User: A lone cysteine lies among the hydrophobic strand residues at a site on my target, an NADPH-dependent FMN reductase from Comamonadaceae. How does this nanobody engage it?

Target: MQIVPLDDIPSYNADLDGEAPPEPVARLKSAVAGADGLVLCSPEYNYGMPGVLKNAIDWASRPGFASPLKGKPALIMTASPGTAGGVRAQAQIRDALAATLARPLVRQHVAIANVASRIQDGRLVDAPTLDFIRAALEELLDEIALLAGARLNPSASPR

Starting nanobody: QVQLQESGGGLVQAGGSLRLSCAASGRTFSDYVMGWFRKAPGKEREFVAAIEWNFNSTYYADSVKGRFAFSRDNAKNTVYLQMNSLKPEDTAVYYCVAIRIVILVAPGFERILYWGQGTQVTVSS

In silico complex, binder last:
């Protein structure tokens, strides 16, 4: 799995959206284009996704209706220190991804409540939470395989 | 893109064993989640097993847990699925896949990114 941090991506500006976009944008778009599936990891700020995540979606959604996000399976994971686990960020991210023609998974949301109590030594250690995330990742893999039906090689089994 | 070649399928009696092989060419496995899926007649395609490239991260469907084991040979660029204690319900076409997952991480989520397979939990016996 490849992690792409979003903090060096300049604010979306249509005047910069040409044949030679800024290098961090080109890196983001290349990574999304080469991915079979995405995981979007976000806190919730002010009942929504952080501005840097929305900015990344704005860039990665270009060109409109033909972007690297089009048709891309995506798992959304949110977390908060409170009891809701970022459910409003979940809704906002899901709506933004739908507008880009991406494919956010239809499943029970990965919205991690009380996240500070689940971390030890800088790592998520809560076993029920880890099992829930693992199950969500398995569903992402299954969705990727479903969409990629023609790319699977059937020669591994008897006919 | 990576090219995959499955082998090792066949006919076996219930309770028997098979080892499936998936050899890659063109690229190494290090950038991929390697997985096995299966499709039985009259059933939807289902996840069987996956391995994350960090050596400590294997995933199995509940229906195969304890019976199937994923392994790899880096020198041969090949992954294996050892299928033991086979049941009639395991009859299917088995597919090997190489999956690239990209994680888009908003600032402030970094504290959660270290979830997963790298932390040893020891419970005293």
């Amino acid at each position: 799995m490849q992690i792409v941090p979003l903090d060096d991506i300049p604010s979306y500006n249509a005047d910069l959206d040409g044949e030679a976009p800024p290098e961090p944008v080109a890196r983001l778009k290349s990574a999304v284009a080469g991915a079979d599936g995405l995981v979007l990891c976000s806190p919730e700020y002010n009942y929504g996704m952080p501005g840097v995540l929305k900015n990344a979606i704005d860039w990665a959604s270009r060109p409109g209706f033909a972007s690297p996000l089009k048709g891309k399976p995506a798992l959304i994971m949110t977390a908060s220190p409170g009891t809701a686990g970022g459910v409003r960020a979940q809704a906002q991210i899901r709506d933004a991804l739908a507008a880009t023609l991406a494919r956010p998974l239809v499943r029970q949301h990965v919205a991690i409540a009380n996240v500070a109590s689940r971390i030890q030594d800088g790592r998520l250690v809560d076993a029920p939470t880890l099992d829930f995330i693992r199950a969500a990742l398995e569903e992402l893999l299954d969705e990727i395989a479903l969409l990629a039906g023609a790319r699977l090689n059937p020669s591994a089994s008897p006919r | 893109q990576v090219q995959l070649q499955e082998s090792g399928g066949g006919l076996v009696q219930a309770g028997g064993s098979l080892r499936l092989s998936c050899a890659a060419s063109g690229r190494t496995f290090s950038d991929y989640v390697m997985g096995w899926f299966r499709k039985a007649p009259g059933k939807e395609r289902e996840f069987v097993a996956a391995i994350e490239w960090n050596f400590n991260s294997t995933y199995y469907a509940d229906s195969v847990k304890g019976r199937f084991a994923f392994s790899r040979d880096n020198a041969k660029n090949t992954v294996y699925l050892q299928m033991n204690s086979l049941k009639p319900e395991d009859t299917a076409v088995y597919y090997c896949v190489a999956i690239r997952i990209v994680i888009l991480v908003a600032p402030g989520f970094e504290r959660i990114l270290y979830w997963g397979q790298g932390t040893q939990v020891t419970v005293s016996s």

Reply: Structures and binding outcomes here all come from computed models of the interface, not from measurements. Numbering runs sequentially along each chain, with no antibody scheme. The binder's CDR3 lies like a strand between target Gln2 to Val4 and Gly37 to Cys41, forming backbone hydrogen bonds with both. CDR2 and the framework meet the target helix bearing Arg134 and Leu141.

User: The first step makes Asn54Tyr and Phe55Leu in the binder's CDR2, where neither old residue has a steady target contact. Is the result a weaker binder?

Reply: Not weaker; it is predicted to be stronger, in fact, and both are kept. Tyr54 reaches target Met1, Leu55 meets target Leu137, and binder Ser57 gains a hydrogen bond to target Arg134. Added hydrophobic contact probably helps, though neither substitution can be credited alone.

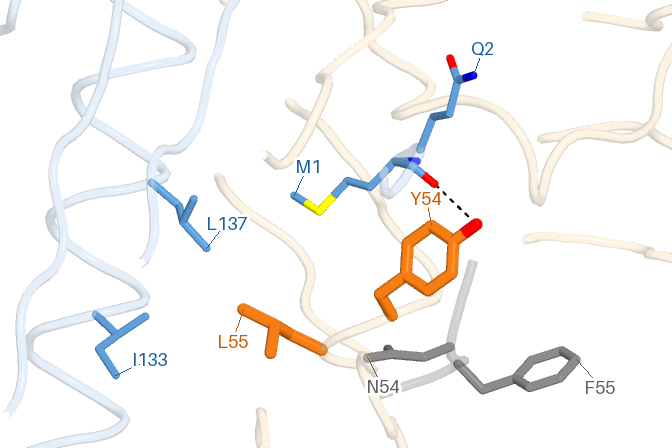
Asn54Tyr and Phe55Leu near target Met1 and Leu137, with the old binder laid onto the new pose, old side chains gray, new ones orange and target residues blue. Dashes in these pictures mark polar contacts in a single prediction; the text goes by what most predictions agree on, which may be fewer bonds.

User: Ser57Thr alters that partner of target Arg134. Would swapping the best design so far for this variant improve it?

Reply: No, it is a lateral change in the predictions, so serine stays. Threonine makes the same hydrogen bond, suggesting that either hydroxyl serves.

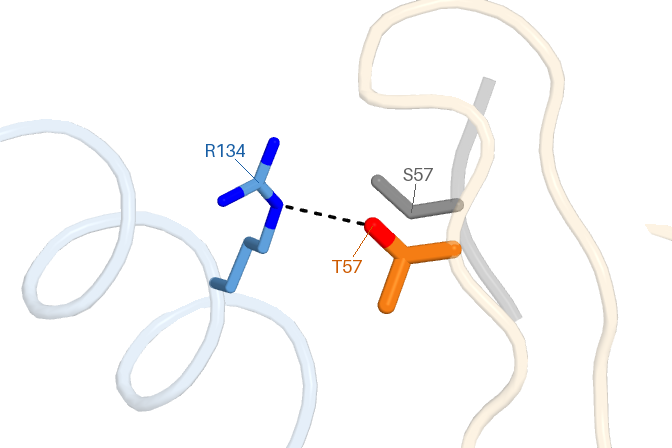
Ser57Thr beside target Arg134.

User: In CDR3, Arg100 touches target Ala35 and bonds through its backbone to Asp36 and Gly37. Is Arg100Lys neutral for binding?

Reply: Yes, neutral as modelled, and arginine stays. Lysine keeps those contacts and adds a hydrogen bond to target Gln2. The backbone probably does most of the work here.

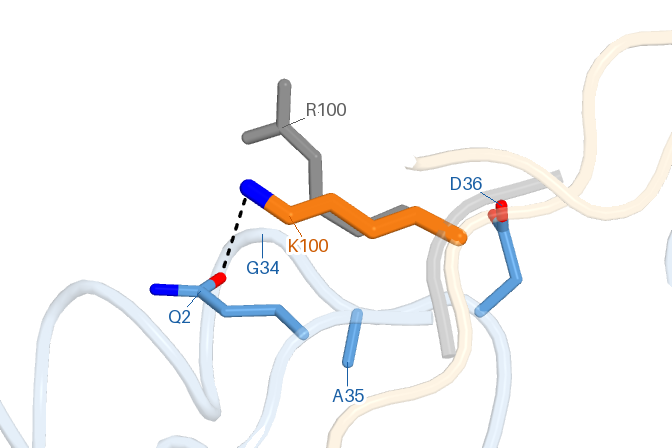
Arg100Lys with target Gln2, Ala35 and Asp36.

User: Binder Ile99 rests against target Asp36, Leu141 and Ile144. Does Ile99Thr weaken binding?

Reply: Predicted binding is not weaker, just equivalent, and isoleucine remains. Threonine touches the same residues, although binder Ser57 loses its hydrogen bond. A smaller branched side chain appears sufficient.

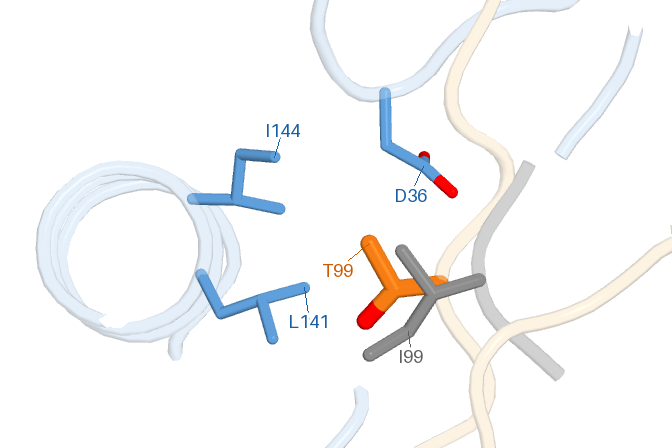
Ile99Thr among target Asp36, Leu141 and Ile144.

User: Trp53 in CDR2 has no steady target contact. Would Trp53Asp improve the design?

Reply: Yes, it is a predicted improvement and is carried forward. Aspartate makes no steady contact either. Binder Val33 leaves target Leu141, and binder Asp62 nears the like-charged target Glu138, so the contacts do not explain the gain.

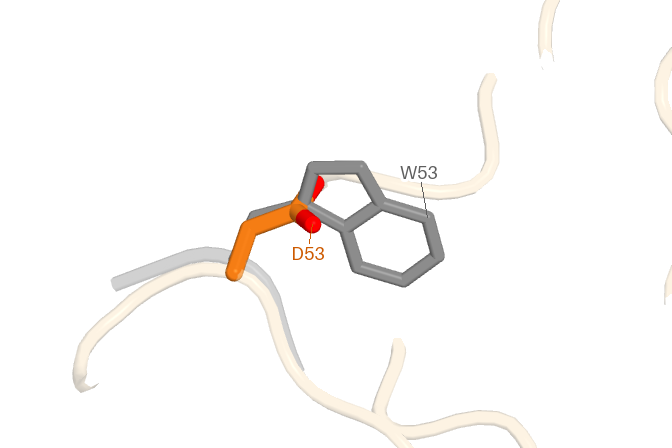
Trp53Asp, with no target residue close enough to draw.

User: Binder Glu52 touches target Met1, and Tyr114 in CDR3 lies against target Arg123. Is Glu52Thr with Tyr114His a neutral change?

Reply: No, it is computed to be detrimental, and both are dropped. Thr52 has no steady contact, and His114 only grazes target Gly122. Either loss could be responsible.

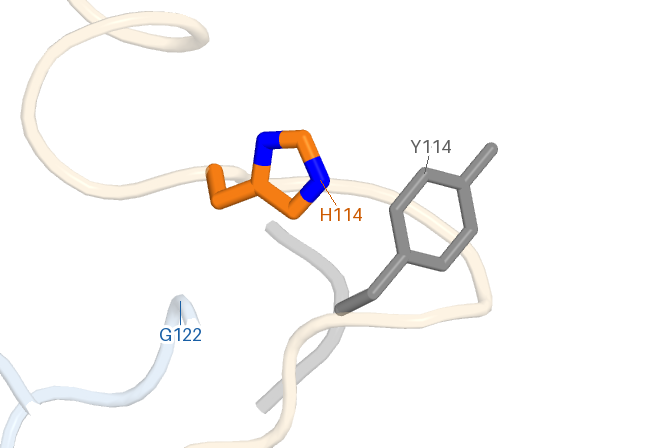
Tyr114His near target Gly122, with the old binder laid onto the new pose.

User: Ile99 sits by target Asp36, Leu141 and Ile144, while the binder's Ile112 touches target Val115. Does Ile99Asp with Ile112Tyr make a weaker binder?

Reply: Yes, a weaker one by prediction, so neither is kept. Tyr112 reaches target Ala79 as well as Val115, but Asp99 gives up the hydrophobic contacts and sits near target Asp36. Since uncharged threonine is tolerated there, repulsion is plausible, though the tyrosine may contribute.

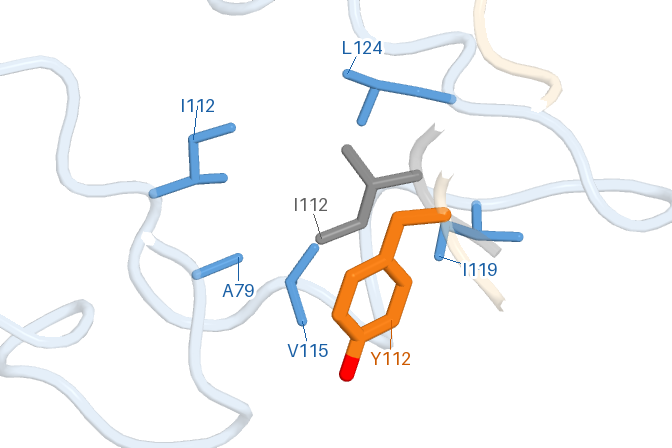
Binder Ile112Tyr among target Ala79, Ile112, Val115 and Leu124.

User: Leu104, midway along CDR3, nestles against target Val4, Leu6 and Leu40. Would switching to Leu104His be an improvement?

Reply: No, it is a large predicted setback, and leucine stays. Histidine preserves the backbone pairing and adds a hydrogen bond to the backbone of target Val4, but loses Leu40. A polar ring probably suits this oily pocket poorly.

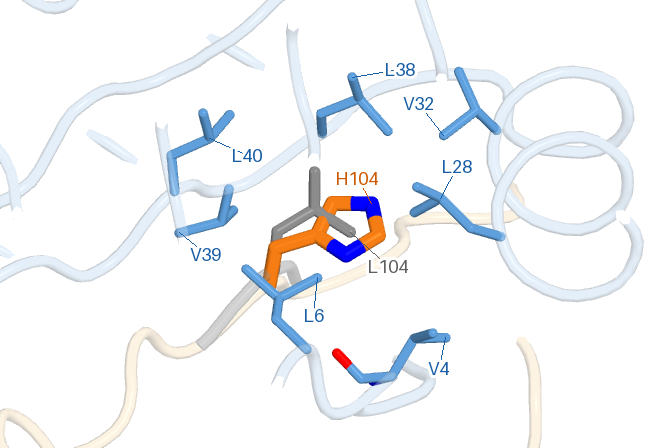
Leu104His surrounded by target Val4, Leu6, Leu28 and Leu40.

User: Tyr59 in CDR2 spans target Arg134, Leu137, Glu138 and Leu141, while Gly108 in CDR3 skims target Pro43 and Tyr45. Is Tyr59Ala with Gly108Pro neutral?

Reply: No, the pair harms modelled binding and is set aside. Pro108 remains peripheral, Ala59 scarcely reaches target Glu138, and binder Ser57 loses its hydrogen bond. Removing the ring from the helix is a likely cost, but proline could also strain the loop.

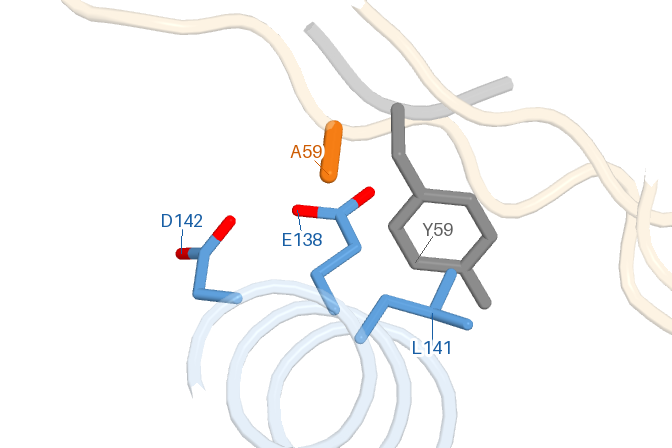
Tyr59Ala by target Glu138, Leu141 and Asp142, with the old binder laid onto the new pose.

User: Suppose Tyr59Ala comes with Tyr114Gln instead, changing the binder's contacts with that helix and with target Arg123. Is binding weaker?

Reply: Yes, it is expected to be weaker, and both tyrosines stay. Ala59 only brushes the helix, Gln114 hardly reaches target Gly122, and binder Tyr54 loses target Met1 and Ile3. Both rings may matter, but this step does not separate them.

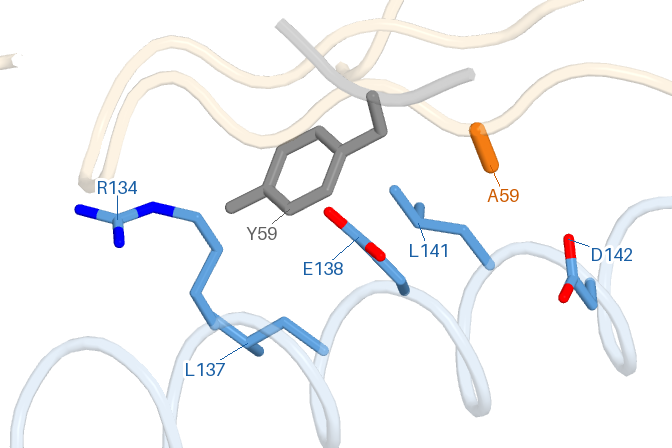
Tyr59Ala facing target Arg134, Leu137, Glu138 and Leu141.

User: Glu52Asp shortens a CDR2 side chain that touches target Met1. Would it improve on the best design so far?

Reply: Yes, the models show an improvement, and it is kept. Asp52 still touches target Met1, now joined by binder Leu55. Target Glu138 gains contact with binder Phe47 and a hydrogen bond from the backbone of binder Tyr60. The shorter acid may let this face settle closer, despite some losses around CDR3.

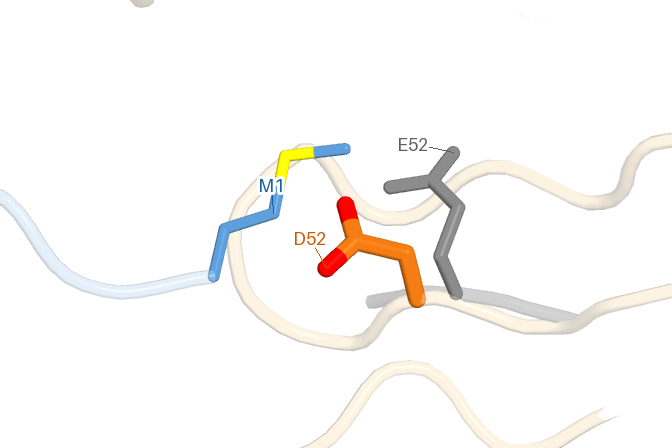
Glu52Asp beside target Met1.

User: Binder Tyr59 still covers the helix, and Ala98 in CDR3 just brushes target Asp36. Is Tyr59Met with Ala98Tyr neutral?

Reply: No, it is predicted to be highly detrimental and is discarded. Met59 retains only target Leu141, and Tyr98 gains no real contact. Lost helix coverage, crowding at the base of CDR3, or both could account for it.

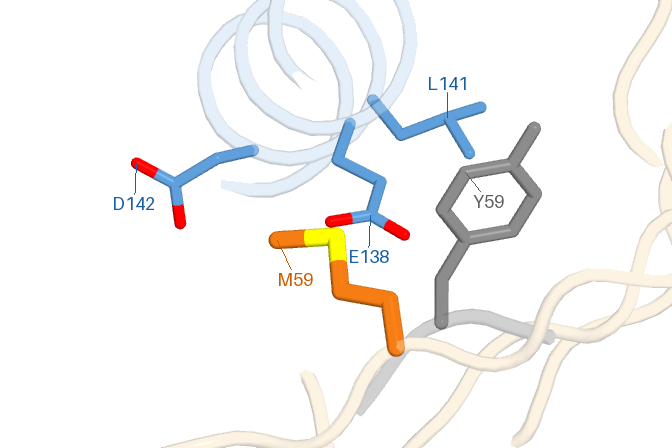
Tyr59Met near target Glu138, Leu141 and Asp142, with the old binder laid onto the new pose.

User: Binder Asp52 touches target Met1, while Tyr114 meets target Arg123 and pairs with the backbone of Leu124. Does Asp52Lys with Tyr114Glu weaken binding?

Reply: Yes, computed binding is far weaker, and neither is adopted. Lys52 shifts to target Leu141, while Glu114 touches target Gly122 and loses the backbone pairing. Either new charge might unsettle its surroundings.

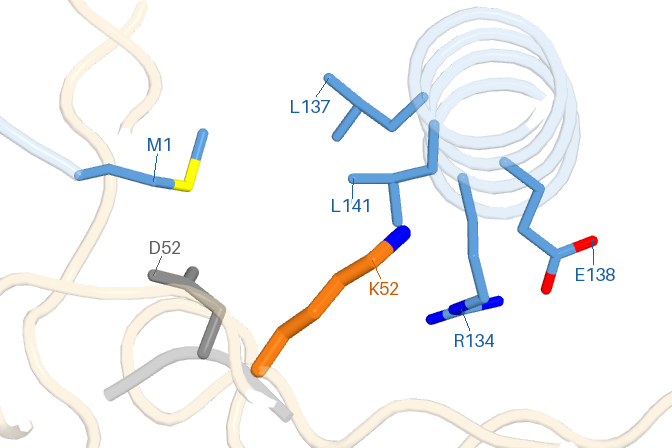
Asp52Lys with target Met1, Arg134, Glu138 and Leu141.

User: Tyr32 in CDR1 grazes target Met1. Ala106 in CDR3 touches target Pro43 and pairs with the backbone of Cys41. Would Tyr32Phe with Ala106Val be an upgrade?

Reply: Yes, a predicted improvement, and both are carried forward. Phe32 stays marginal, while Val106 keeps alanine's contacts and adds target Ser42, Pro50, Val52 and Leu53. Filling that largely hydrophobic hollow is a plausible reason, although valine is not tried alone.

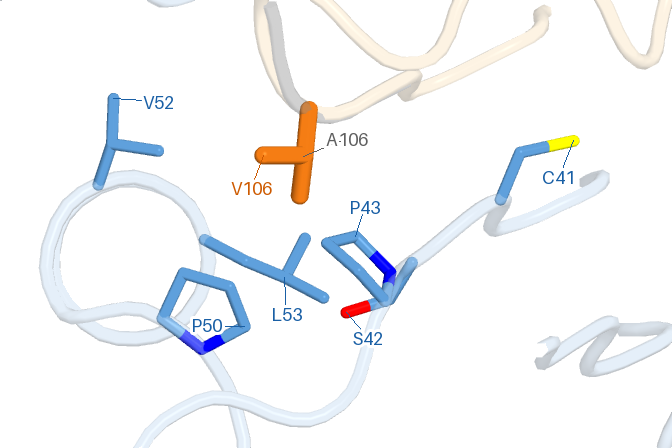
Ala106Val among target Cys41, Pro43, Pro50, Val52 and Leu53.

User: Along CDR3, Ile101 touches target Met1 and Ile144, and Val105 touches target Ile3 and Cys41. Is Ile101Tyr with Val105Leu neutral?

Reply: No, it is very detrimental in the models, so the old residues remain. Tyr101 trades target Ile144 for Gly37 and Val39. Leu105 loses target Cys41, though it gains a backbone bond to Val4. One or both may be too bulky for the snugly seated strand.

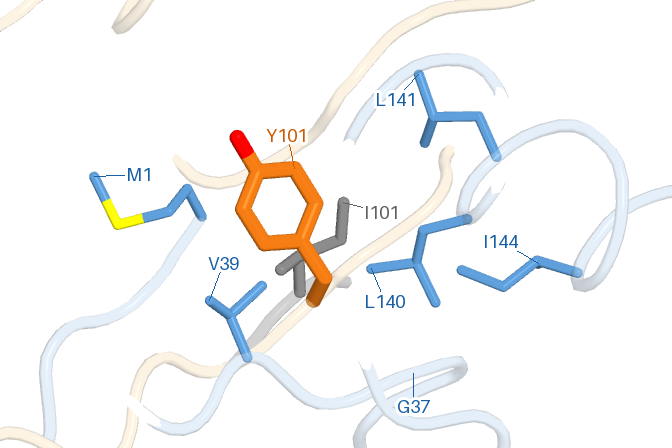
Ile101Tyr among target Met1, Gly37, Val39 and Ile144.

User: Arg111 in CDR3 makes only glancing contact with target Ile119, Gly122 and Leu124. Does Arg111Asn give a weaker binder?

Reply: Not weaker, just equivalent by prediction, so arginine stays. Asparagine settles against target Ile119 and Gly122, but that contact seems to add little.

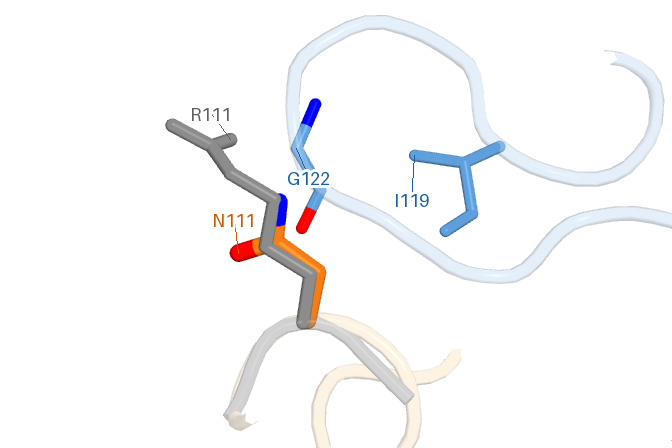
Arg111Asn beside target Ile119 and Gly122.

User: Binder Arg100 still lies along target Ala35, Asp36 and Gly37. Would Arg100Lys improve the best design so far in this setting?

Reply: No, it is again modelled as a lateral move and is not kept. Lysine adds its hydrogen bond to target Gln2, but the unchanged backbone pairing likely matters more.

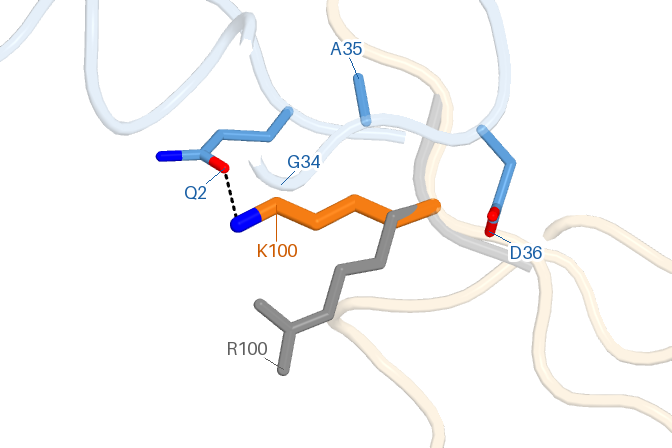
Arg100Lys near target Gln2, Ala35 and Asp36.

User: Binder Val102 contacts target Val4, Ala31, Ala35 and Leu38. Is Val102Ile neutral for binding?

Reply: Yes, it is predicted to be neutral, and valine stays. Isoleucine loses target Leu38 but holds the other contacts and the backbone bonds to Gly37 and Val39. There appears to be room for an extra carbon, without any benefit.

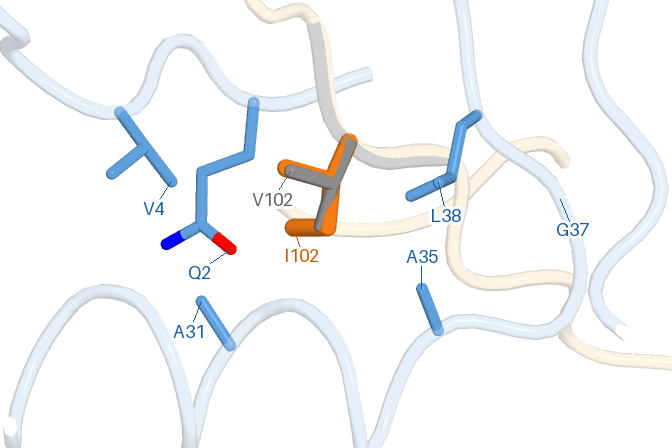
Val102Ile among target Val4, Ala31, Ala35 and Leu38.

User: Which design comes out best overall?

Reply: The one carrying Tyr32Phe, Glu52Asp, Trp53Asp, Asn54Tyr, Phe55Leu and Ala106Val. It is predicted to bind far better than the start, with a confidently modelled interface.

Its sequence: QVQLQESGGGLVQAGGSLRLSCAASGRTFSDFVMGWFRKAPGKEREFVAAIDDYLNSTYYADSVKGRFAFSRDNAKNTVYLQMNSLKPEDTAVYYCVAIRIVILVVPGFERILYWGQGTQVTVSS

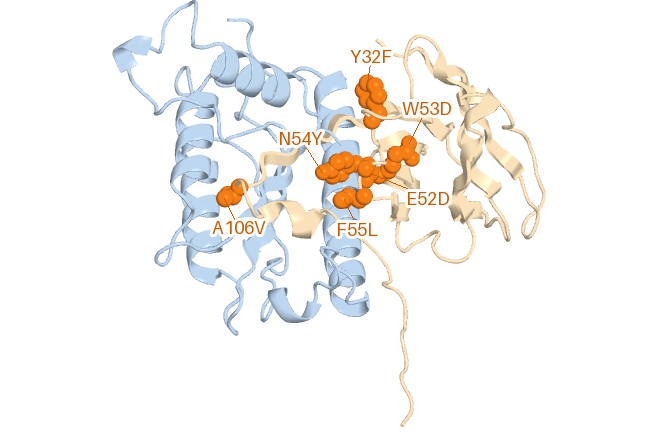
The whole final complex, with the target pale blue, the binder pale orange and side chains that differ from the start as orange spheres.

User: What does this target want from a binder?

Reply: The predictions favor a CDR3 strand, binder residues 100 to 106, that pairs with the target's backbone and carries aliphatic side chains of modest size: Ile101, valine or isoleucine at 102, Ile103, Leu104, Val105 and Val106. Position 99 accepts isoleucine or threonine, and 100 accepts arginine or lysine.

In CDR2, they favor Asp52, Tyr54 and Leu55 around target Met1, aspartate over tryptophan at 53, and serine or threonine at 57 facing target Arg134. They also favor retaining binder Tyr59 across the helix and Tyr114 against target Arg123, although both are only ever replaced alongside another residue.

The clearest thing to avoid is histidine in the hydrophobic pocket at binder position 104. Paired substitutions also argue, less directly, against an acid at 99 beside target Asp36, threonine or lysine at 52, and extra bulk at 98, 101 or 105.